The target is a serine hydrolase family protein from the Parcubacteria group: MNKSKNISIIILHGWGGSSKTDWIPWLKKELEKDGFEVFAPDLPRTLAPRYKEWMSAIEETLKLVSSENKIYFVGHSLGGAAILHFLGNLSRSDLSAKKIGPLISGALLIASPIKLLDVVKLNDFSRREFRWDEIQKYCPNFSLLYSKDDPLVSPKKHAVPIKKYLSQSRVQLQIVNGYEHFIMKKCPVILKSAKELLNNVLMFGK

The starting antibody Fv, numbered sequentially along each chain: VH: QVQLQQSDAELVKPGASVKISCKASGYTFTFYHMHWAKQKPEQGLEWIGYINPDEGSTKYNEKFKGKATLTADKSSSTAYMQLNSLTSEDSAVYFCKRGLYAHWGQGTTLTVSS VL: DIQMTQSPASLSVSVGETVTITCRASENLRFYLAWYQQKQGKSPQLLVYAASILGDGVPSRFSGSGSGTQYSLKINSLQSEDFGSYYCQHNYFYPLTFGGGTRLEIK

The predicted pose of the binder on its target:
């Protein structure tokens, strides 16, 4: 019998992705085996994403989270940027800030950009600024996973600044080699990073 | 500046083996996969595979499994491709390439003559 | 395996004309497509990656577009140094595959 851990994990895909792309279905299955409640929504219009539709889809997913569960996010590429934007604007909904805010316990950002590719299809996201002070207010723990050879999202341009901007949160940065943009079907380092994030919070009660 | 210097052209007999080298400089060798490609004059480009020089793991195009063996030597920053059981169909230019996009070696011409 | 269909196979054009080369994938590449130029006897050189981003030092007369399964490379105001062969390649999931190539010749 699988045992509830009173933890819900929300996994967000990137540009052009879905709940079935890359390592996402594999990670969901591995975490469910360990007793976690896991959601991997299909975000709308993935080839030409619109900010408000993605924010709304995250909110709709959160309505499905078991009551009182602690909430962790996992985001790939644009999905990680969406997590940061969602957290930065959580205070603009009093109900979400009061109900969801206290439950948010951590986020794993994988190959997530803070400077999006200069392409027309990403303009609705790229023109928006991150609200770093608000992000830190709602999320106390971050794990950042980046690959040195990522041709789209370099650790120097993206991960290092994220760690700097989130100076009031607990941030762990891991830079690996040879993982490119993390589009493989199985990725054990992602599972390890997720479990370390989860175990650290459980260990210290935050 | 990134440079990939490949070994010289080879003329070999059918049935033999050849080992083509690709010496890397101007970057950290273990940070990027080394890819290999084949080009015949009228048949375009084919991807052969890659090696991760940090851990030694490889991935091959199924067409080249058993034909090509990829290795790397961290101490010399050199990647190798061995081609076995050569036939005239293996006569081509072979390129190494750092990572997914840019920085190609100059190419190594292999001629398999009967 | 993702199959890449590139057209046309060859094209004769004059300096100053505008050229469009197309590449169709058998599966959704999202945006994981690159374009290469190859001069006779030389290695391929990156023109475009991520469907539409110019490589370093590539002249602005080159542009890439597309997403999903349909992609194009456009060359505005063609110059004499632009003649040669052009290839698309996807870098989504393995194996990586190239289009069949386009030979661009002077008319």
């Amino acid at each position: 019998m699988n045992k509830s851990k009173n933890i819900s994990i929300i996994i967000l895909h990137g540009w052009g992705g879905s709940s079935k792309t890359d390592w996402i279905p594999w990670l969901k299955k591995e975490l469910e085996k360990d007793g976690f409640e896991v959601f991997a929504p299909d975000l709308p219009r993935t080839l030409a994403p619109r900010y408000k539709e993605w924010m709304s889809a995250i909110e709709e997913t959160l309505k499905l989270v078991s009551s009182e569960n602690k909430i962790y996010f996992v985001g790939h590429s644009l999905g990680g940027a969406a997590i940061l934007h969602f957290l930065g604007n959580l205070s603009r909904s009093d109900l979400s800030a009061k109900k969801i805010g206290p439950l948010i316990s951590g986020a794993l950002l994988i190959a997530s950009p803070i400077k999006l590719l200069d392409v027309v299809k990403l303009n609705d996201f790229s023109r928006r600024e991150f609200r770093w002070d608000e992000i830190q207010k709602y999320c106390p723990n971050f794990s950042l996973l980046y690959s040195k050879d990522d041709p789209l999202v370099s650790p120097k341009k993206h991960a290092v600044p994220i760690k700097k901007y989130l100076s009031q949160s607990r941030v762990q940065l891991q830079i690996v080699n040879g993982y490119e943009h993390f589009i493989m079907k199985k990725c054990p380092v992602i599972l390890k990073s997720a479990k370390e994030l989860l175990n650290n919070v459980l260990m210290f009660g935050k | 500046q990134v440079q990939l210097q490949q070994s010289d052209a080879e003329l070999v007999k059918p049935g033999a083996s050849v080992k083509i080298s690709c010496k890397a400089s101007g970057y950290t060798f273990t940070f990027y996969h080394m890819h290999w490609a084949k080009q015949k004059p009228e048949q375009g480009l084919e991807w052969i595979g890659y090696i991760n020089p940090d851990e030694g793991s490889t991935k091959y195009n199924e067409k080249f499994k058993g034909k090509a063996t990829l290795t790397a030597d961290k101490s010399s920053s050199t990647a190798y491709m061995q081609l076995n059981s050569l036939t005239s169909e293996d006569s081509a230019v072979y390129f190494c390439k750092r990572g997914l996009y840019a920085h190609w070696g100059q190419g190594t011409t292999l001629t398999v003559s009967s | 395996d993702i199959q890449m269909t590139q057209s046309p196979a060859s094209l004769s054009v004059s300096v100053g004309e505008t050229v469009t080369i197309t590449c169709r994938a058998s599966e959704n590449l999202r945006f994981y497509l690159a374009w290469y130029q190859q001069k006779q006897g030389k290695s391929p050189q990156l023109l475009v990656y991520a469907a539409s981003i110019l490589g370093d030092g590539v002249p602005s007369r080159f542009s890439g577009s597309g997403s999903g399964t349909q992609y194009s490379l456009k060359i505005n105001s063609l110059q004499s140094e632009d003649f040669g062969s052009y290839y698309c390649q996807h870098n989504y999931f393995y194996p990586l595959t190239f289009g069949g190539g386009t030979r661009l010749e002077i008319k």

All structures and binding outcomes were predicted computationally, and none was measured.

## Trial 1

Heavy-chain L100F, in CDR-H3, sharply lowered computed binding and was discarded. Leucine had touched target P151 and E180, whereas phenylalanine reached only E180, suggesting that a bulky, rigid ring fitted poorly here.

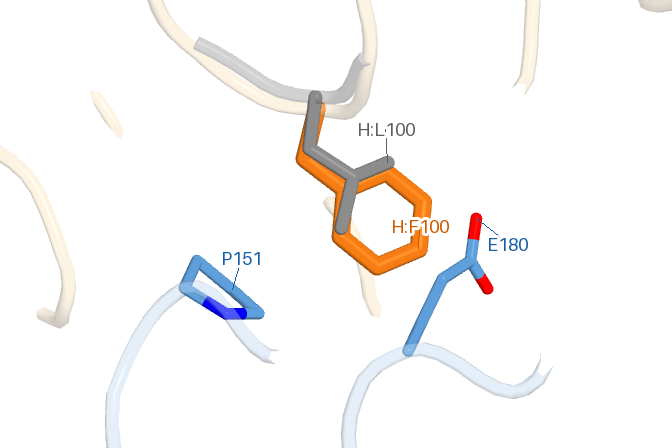
Heavy-chain L100F, with the old side chain gray, the new one orange, and target P151 and E180 blue. Here and below, any dashes link polar atoms that lie close in one sampled model; only those that persist from model to model count as bonds in the text.

## Trial 2

Heavy-chain F31T, in CDR-H1, was predicted to be beneficial and was carried forward. Threonine kept phenylalanine's contact with target K148, added D149 and gained a backbone-to-backbone hydrogen bond with G178. The smaller side chain may have let the loop settle closer.

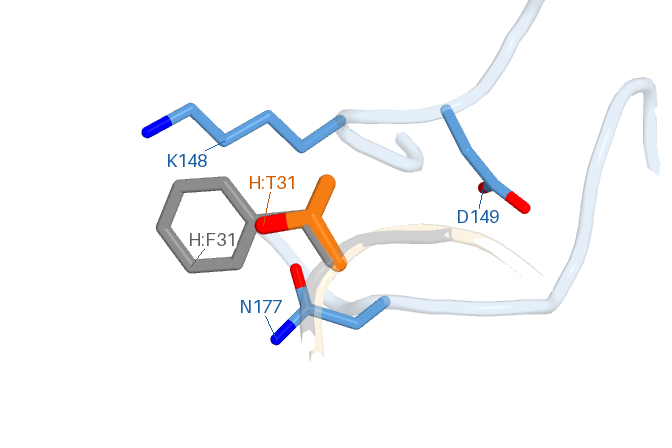
Heavy-chain F31T beside target K148, D149 and N177.

## Trial 3

Light-chain F31G/Y32R/F93Y, spanning CDR-L1 and CDR-L3, made binding far less likely by the model and was rejected. The original rings had contacted target W15 and L152, H181 and I183, and K185, respectively. The variant could not be placed reliably, leaving the cause unresolved.

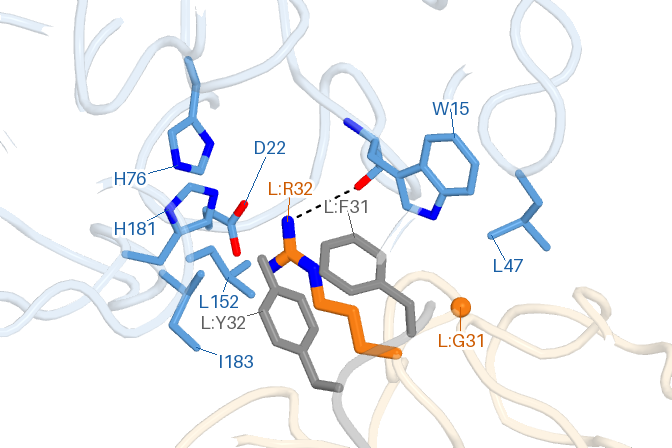
Light-chain F31G/Y32R near target W15, L152, H181 and I183.

## Trial 4

Light-chain F31Y, in CDR-L1, was predicted to be neutral, so phenylalanine stayed. Tyrosine still lay against target W15 but lost L152, and its hydroxyl added no hydrogen bond to the target.

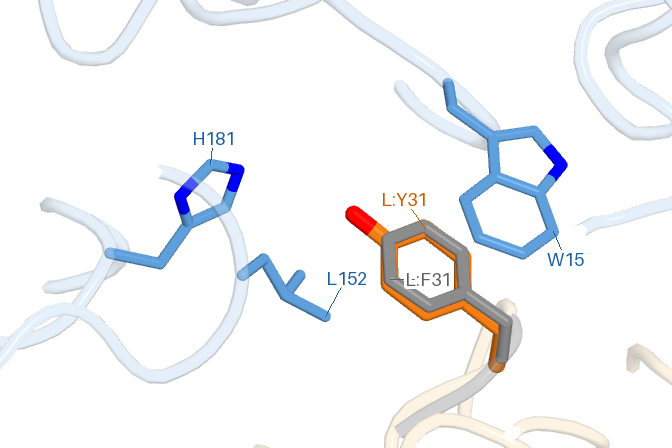
Light-chain F31Y with target W15, L152 and H181.

## Trial 5

With light-chain F31T/A50W, in CDR-L1 and CDR-L2, the modelled interaction got weaker, and neither substitution was kept. Tryptophan rested against target W15 and L152, which alanine had only grazed. However, light-chain position 31 retained W15 alone, and light-chain I53 lost target V119, possibly offsetting that gain.

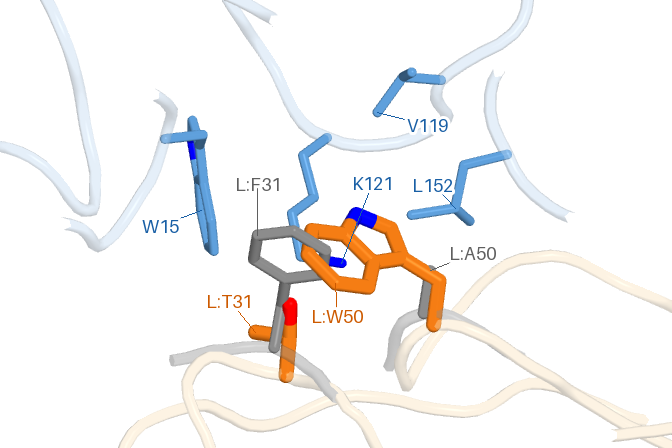
Light-chain F31T/A50W with target W15, V119, K121 and L152.

## Trial 6

Heavy-chain Y32D with light-chain R30E/F31L, in CDR-H1 and CDR-L1, was predicted to be strongly deleterious and was dropped. Light-chain R30 had formed a salt bridge with target D22 and hydrogen bonds to the W15 and G16 backbone. Heavy-chain Y32 had touched target D149, and light-chain F31 target W15 and L152. No dependable complex emerged, but placing acids near two target aspartates could have caused repulsion.

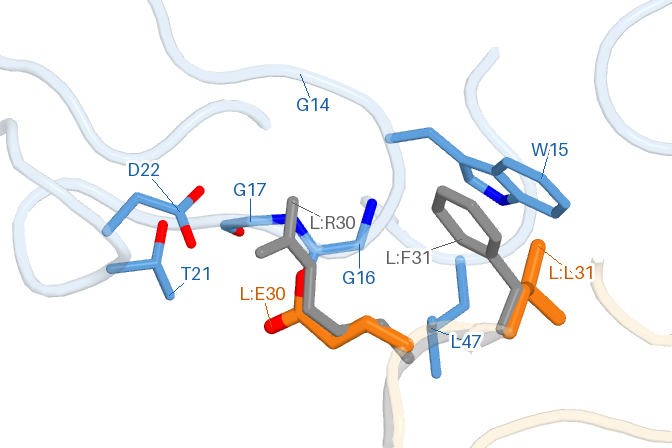
Light-chain R30E/F31L, overlaid on the earlier pose, near target W15, G16 and D22.

## Trial 7

Heavy-chain Y101D with light-chain Y92Q, in CDR-H3 and CDR-L3, sent computed binding far down, and both were discarded. The heavy-chain tyrosine had leaned on target P151, a typical ring-to-proline pairing, while the light-chain one skimmed target T21, D22 and I183. The new arrangement was too uncertain to implicate either substitution.

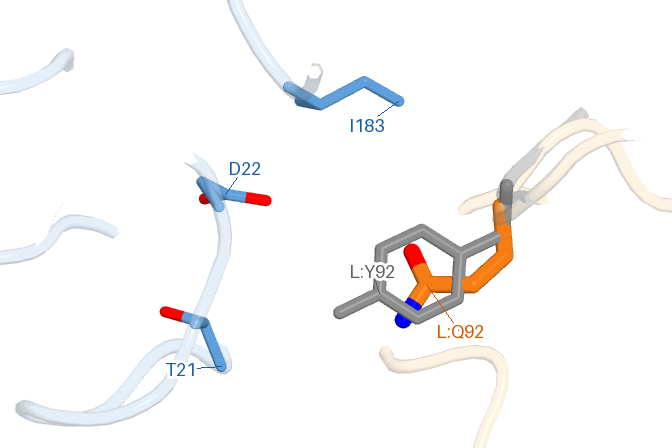
Light-chain Y92Q, overlaid on the earlier pose, beside target T21, D22 and I183.

## Trial 8

Heavy-chain N52W/D54L in CDR-H2, with light-chain R30H in CDR-L1, greatly weakened the modelled interaction and was rejected. The original heavy-chain residues had only brushed target G178 and N177. The variant's placement was unreliable, but histidine, shorter than arginine and mostly uncharged, would probably forfeit the salt bridge to target D22.

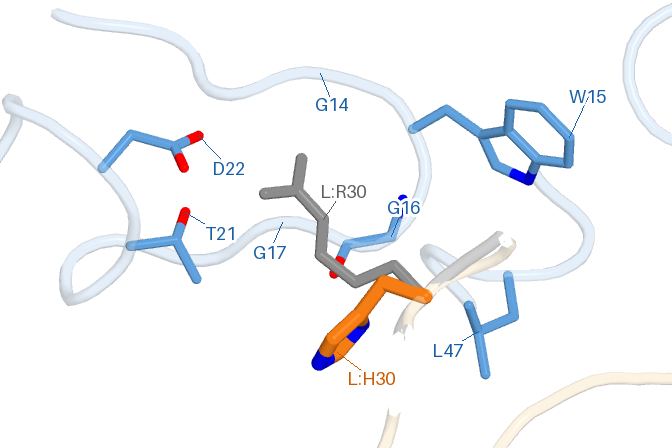
Light-chain R30H, overlaid on the earlier pose, near target W15, G16 and D22.

## Trial 9

Light-chain Y32H, in CDR-L1, reduced computed binding and was not kept. Tyrosine had sat against target H181 and I183, whereas histidine made only glancing contact with these and L152. The smaller, more polar ring apparently covered this patch less well.

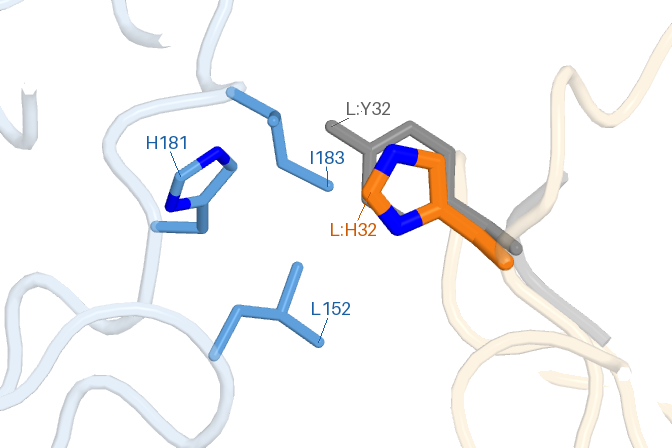
Light-chain Y32H with target L152, H181 and I183.

## Trial 10

Heavy-chain A102G with light-chain F93Y, in CDR-H3 and CDR-L3, strengthened the modelled interaction, giving the best design so far. Tyrosine preserved the ring's contact with target K185 and also met D22, hydrogen-bonding to its side chain and backbone. Heavy-chain position 102 had no consistent target contact before or after. The added hydroxyl was thus a plausible explanation, although neither substitution was tested alone.

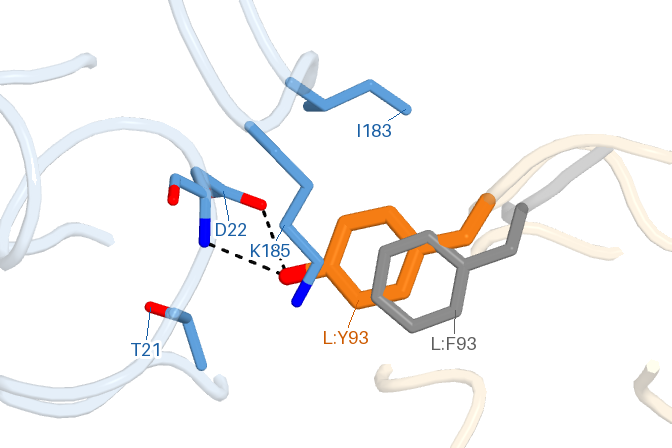
Light-chain F93Y with target T21, D22, I183 and K185.

## Trial 11

Heavy-chain T31F/M34I with light-chain Y32R, in CDR-H1 and CDR-L1, was far less likely to bind by the model and was dropped. It reversed trial 2 and removed the ring beside target H181 and I183, while heavy-chain M34 had made no lasting target contact. Without a trustworthy structure, the new contacts remained unknown.

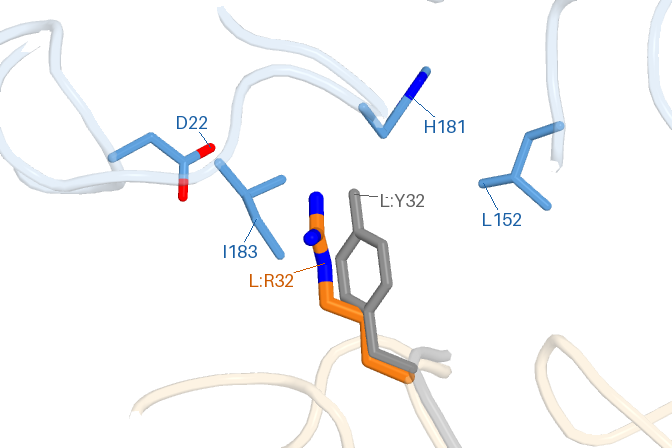
Light-chain Y32R, overlaid on the earlier pose, near target D22, L152, H181 and I183.

## Trial 12

With heavy-chain H33G and light-chain R30Y, in CDR-H1 and CDR-L1, computed binding fell steeply, and both were rejected. Histidine had hydrogen-bonded to target E180 and the G178 backbone, and arginine had paired with D22. The variant found no convincing placement, perhaps because glycine lacks a side chain and tyrosine a positive charge.

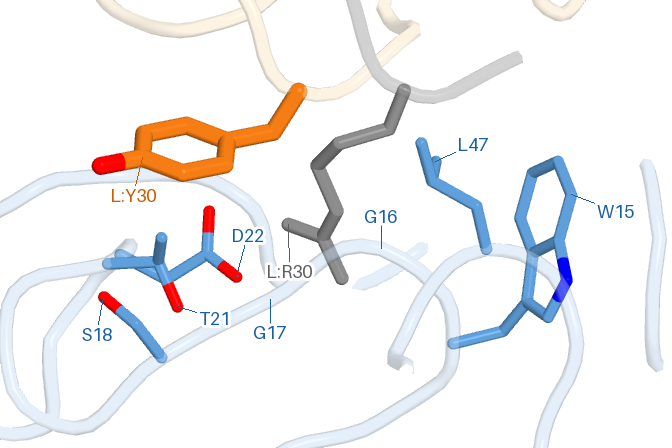
Light-chain R30Y near target W15, G16, T21 and D22.

## Trial 13

Heavy-chain L100S with light-chain F31A/Y92H, across CDR-H3, CDR-L1 and CDR-L3, was predicted to be beneficial and became the best design so far. Serine replaced leucine's nonpolar contact with target E180 with side-chain and backbone hydrogen bonds, a better chemical match for an acid. Alanine gave up target W15 and L152, and histidine only grazed I183, where tyrosine had rested.

Elsewhere, heavy-chain N52 gained a hydrogen bond to the target N177 backbone, and heavy-chain E55 met target Y179. Light-chain R30 reached target T21 but lost its hydrogen bonds to W15 and G16, while light-chain Y49 left target L152. The interface appeared to shift toward target N177–E180, though no single substitution could be credited.

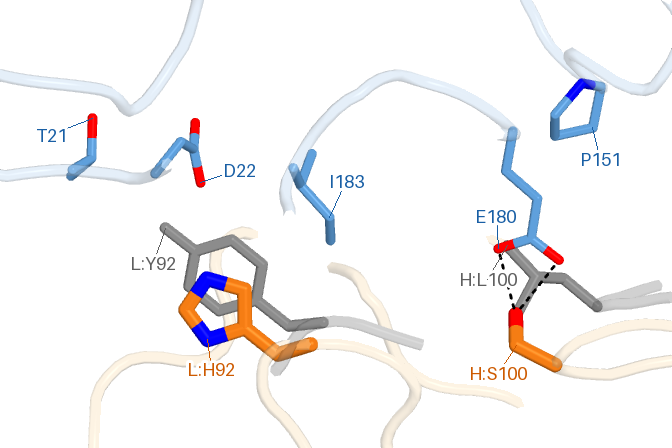
Heavy-chain L100S and light-chain Y92H with target T21, D22, P151, E180 and I183.

## Trial 14

Heavy-chain T31I/G99L with light-chain A31P, across CDR-H1, CDR-H3 and CDR-L1, made the modelled interaction much weaker and was discarded. Isoleucine kept threonine's contacts and added target N177, while leucine, like glycine, scarcely reached E180. Proline gained target W15, and light-chain Y32 regained target H181. However, heavy-chain N52 and D54 lost their hydrogen bonds to target N177, possibly because isoleucine crowded them out.

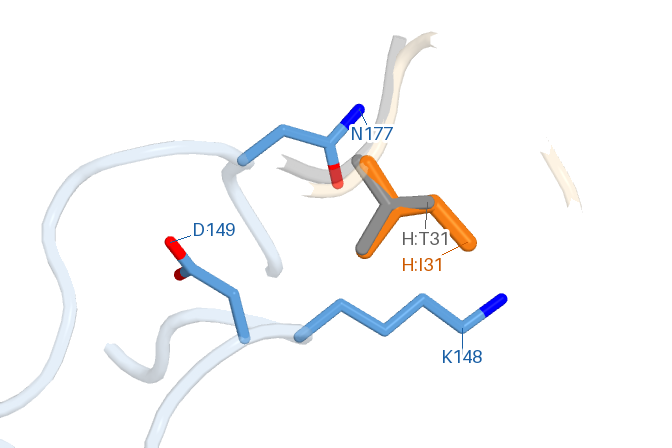
Heavy-chain T31I beside target K148, D149 and N177.

## Final design

The overall best came from trial 13, with computed binding far above that of the starting design. It carried heavy-chain F31T/L100S/A102G and light-chain F31A/Y92H/F93Y, and its interface was predicted with confidence.

Final sequence: VH: QVQLQQSDAELVKPGASVKISCKASGYTFTTYHMHWAKQKPEQGLEWIGYINPDEGSTKYNEKFKGKATLTADKSSSTAYMQLNSLTSEDSAVYFCKRGSYGHWGQGTTLTVSS VL: DIQMTQSPASLSVSVGETVTITCRASENLRAYLAWYQQKQGKSPQLLVYAASILGDGVPSRFSGSGSGTQYSLKINSLQSEDFGSYYCQHNHYYPLTFGGGTRLEIK

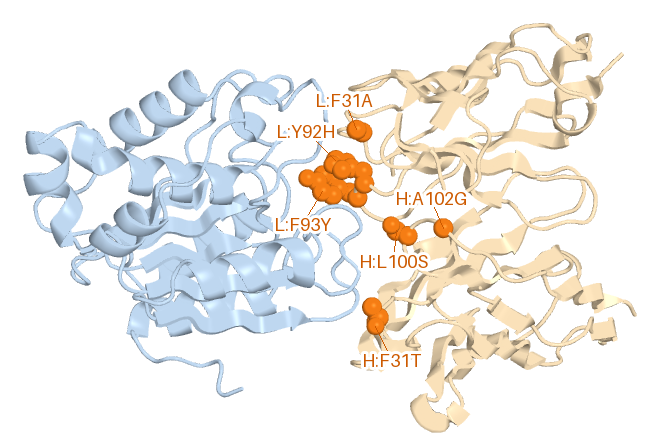
The final complex, with the target pale blue, the binder pale orange and the substituted side chains as orange spheres.

## What the predictions favored

On the heavy chain, the predictions favored polar side chains along target N177–E180. A compact threonine at 31 met target K148, D149 and G178, and a serine at 100 hydrogen-bonded to target E180. Heavy-chain H33, N52, D54 and E55 completed this network, with Y32 against target D149.

On the light chain, they favored arginine at 30 and tyrosine at 93, offering a positive charge and a hydroxyl to target D22, plus tyrosine at 32 against target I183. The ring at light-chain 31 was dispensable, at least in the final combination.

The clearest choices to avoid were phenylalanine at heavy-chain 100 and histidine at light-chain 32. Replacing light-chain R30, introducing acids at heavy-chain 32 or 101, and disrupting the hydrogen bonds to target N177 also accompanied large predicted losses, though only in combined substitutions.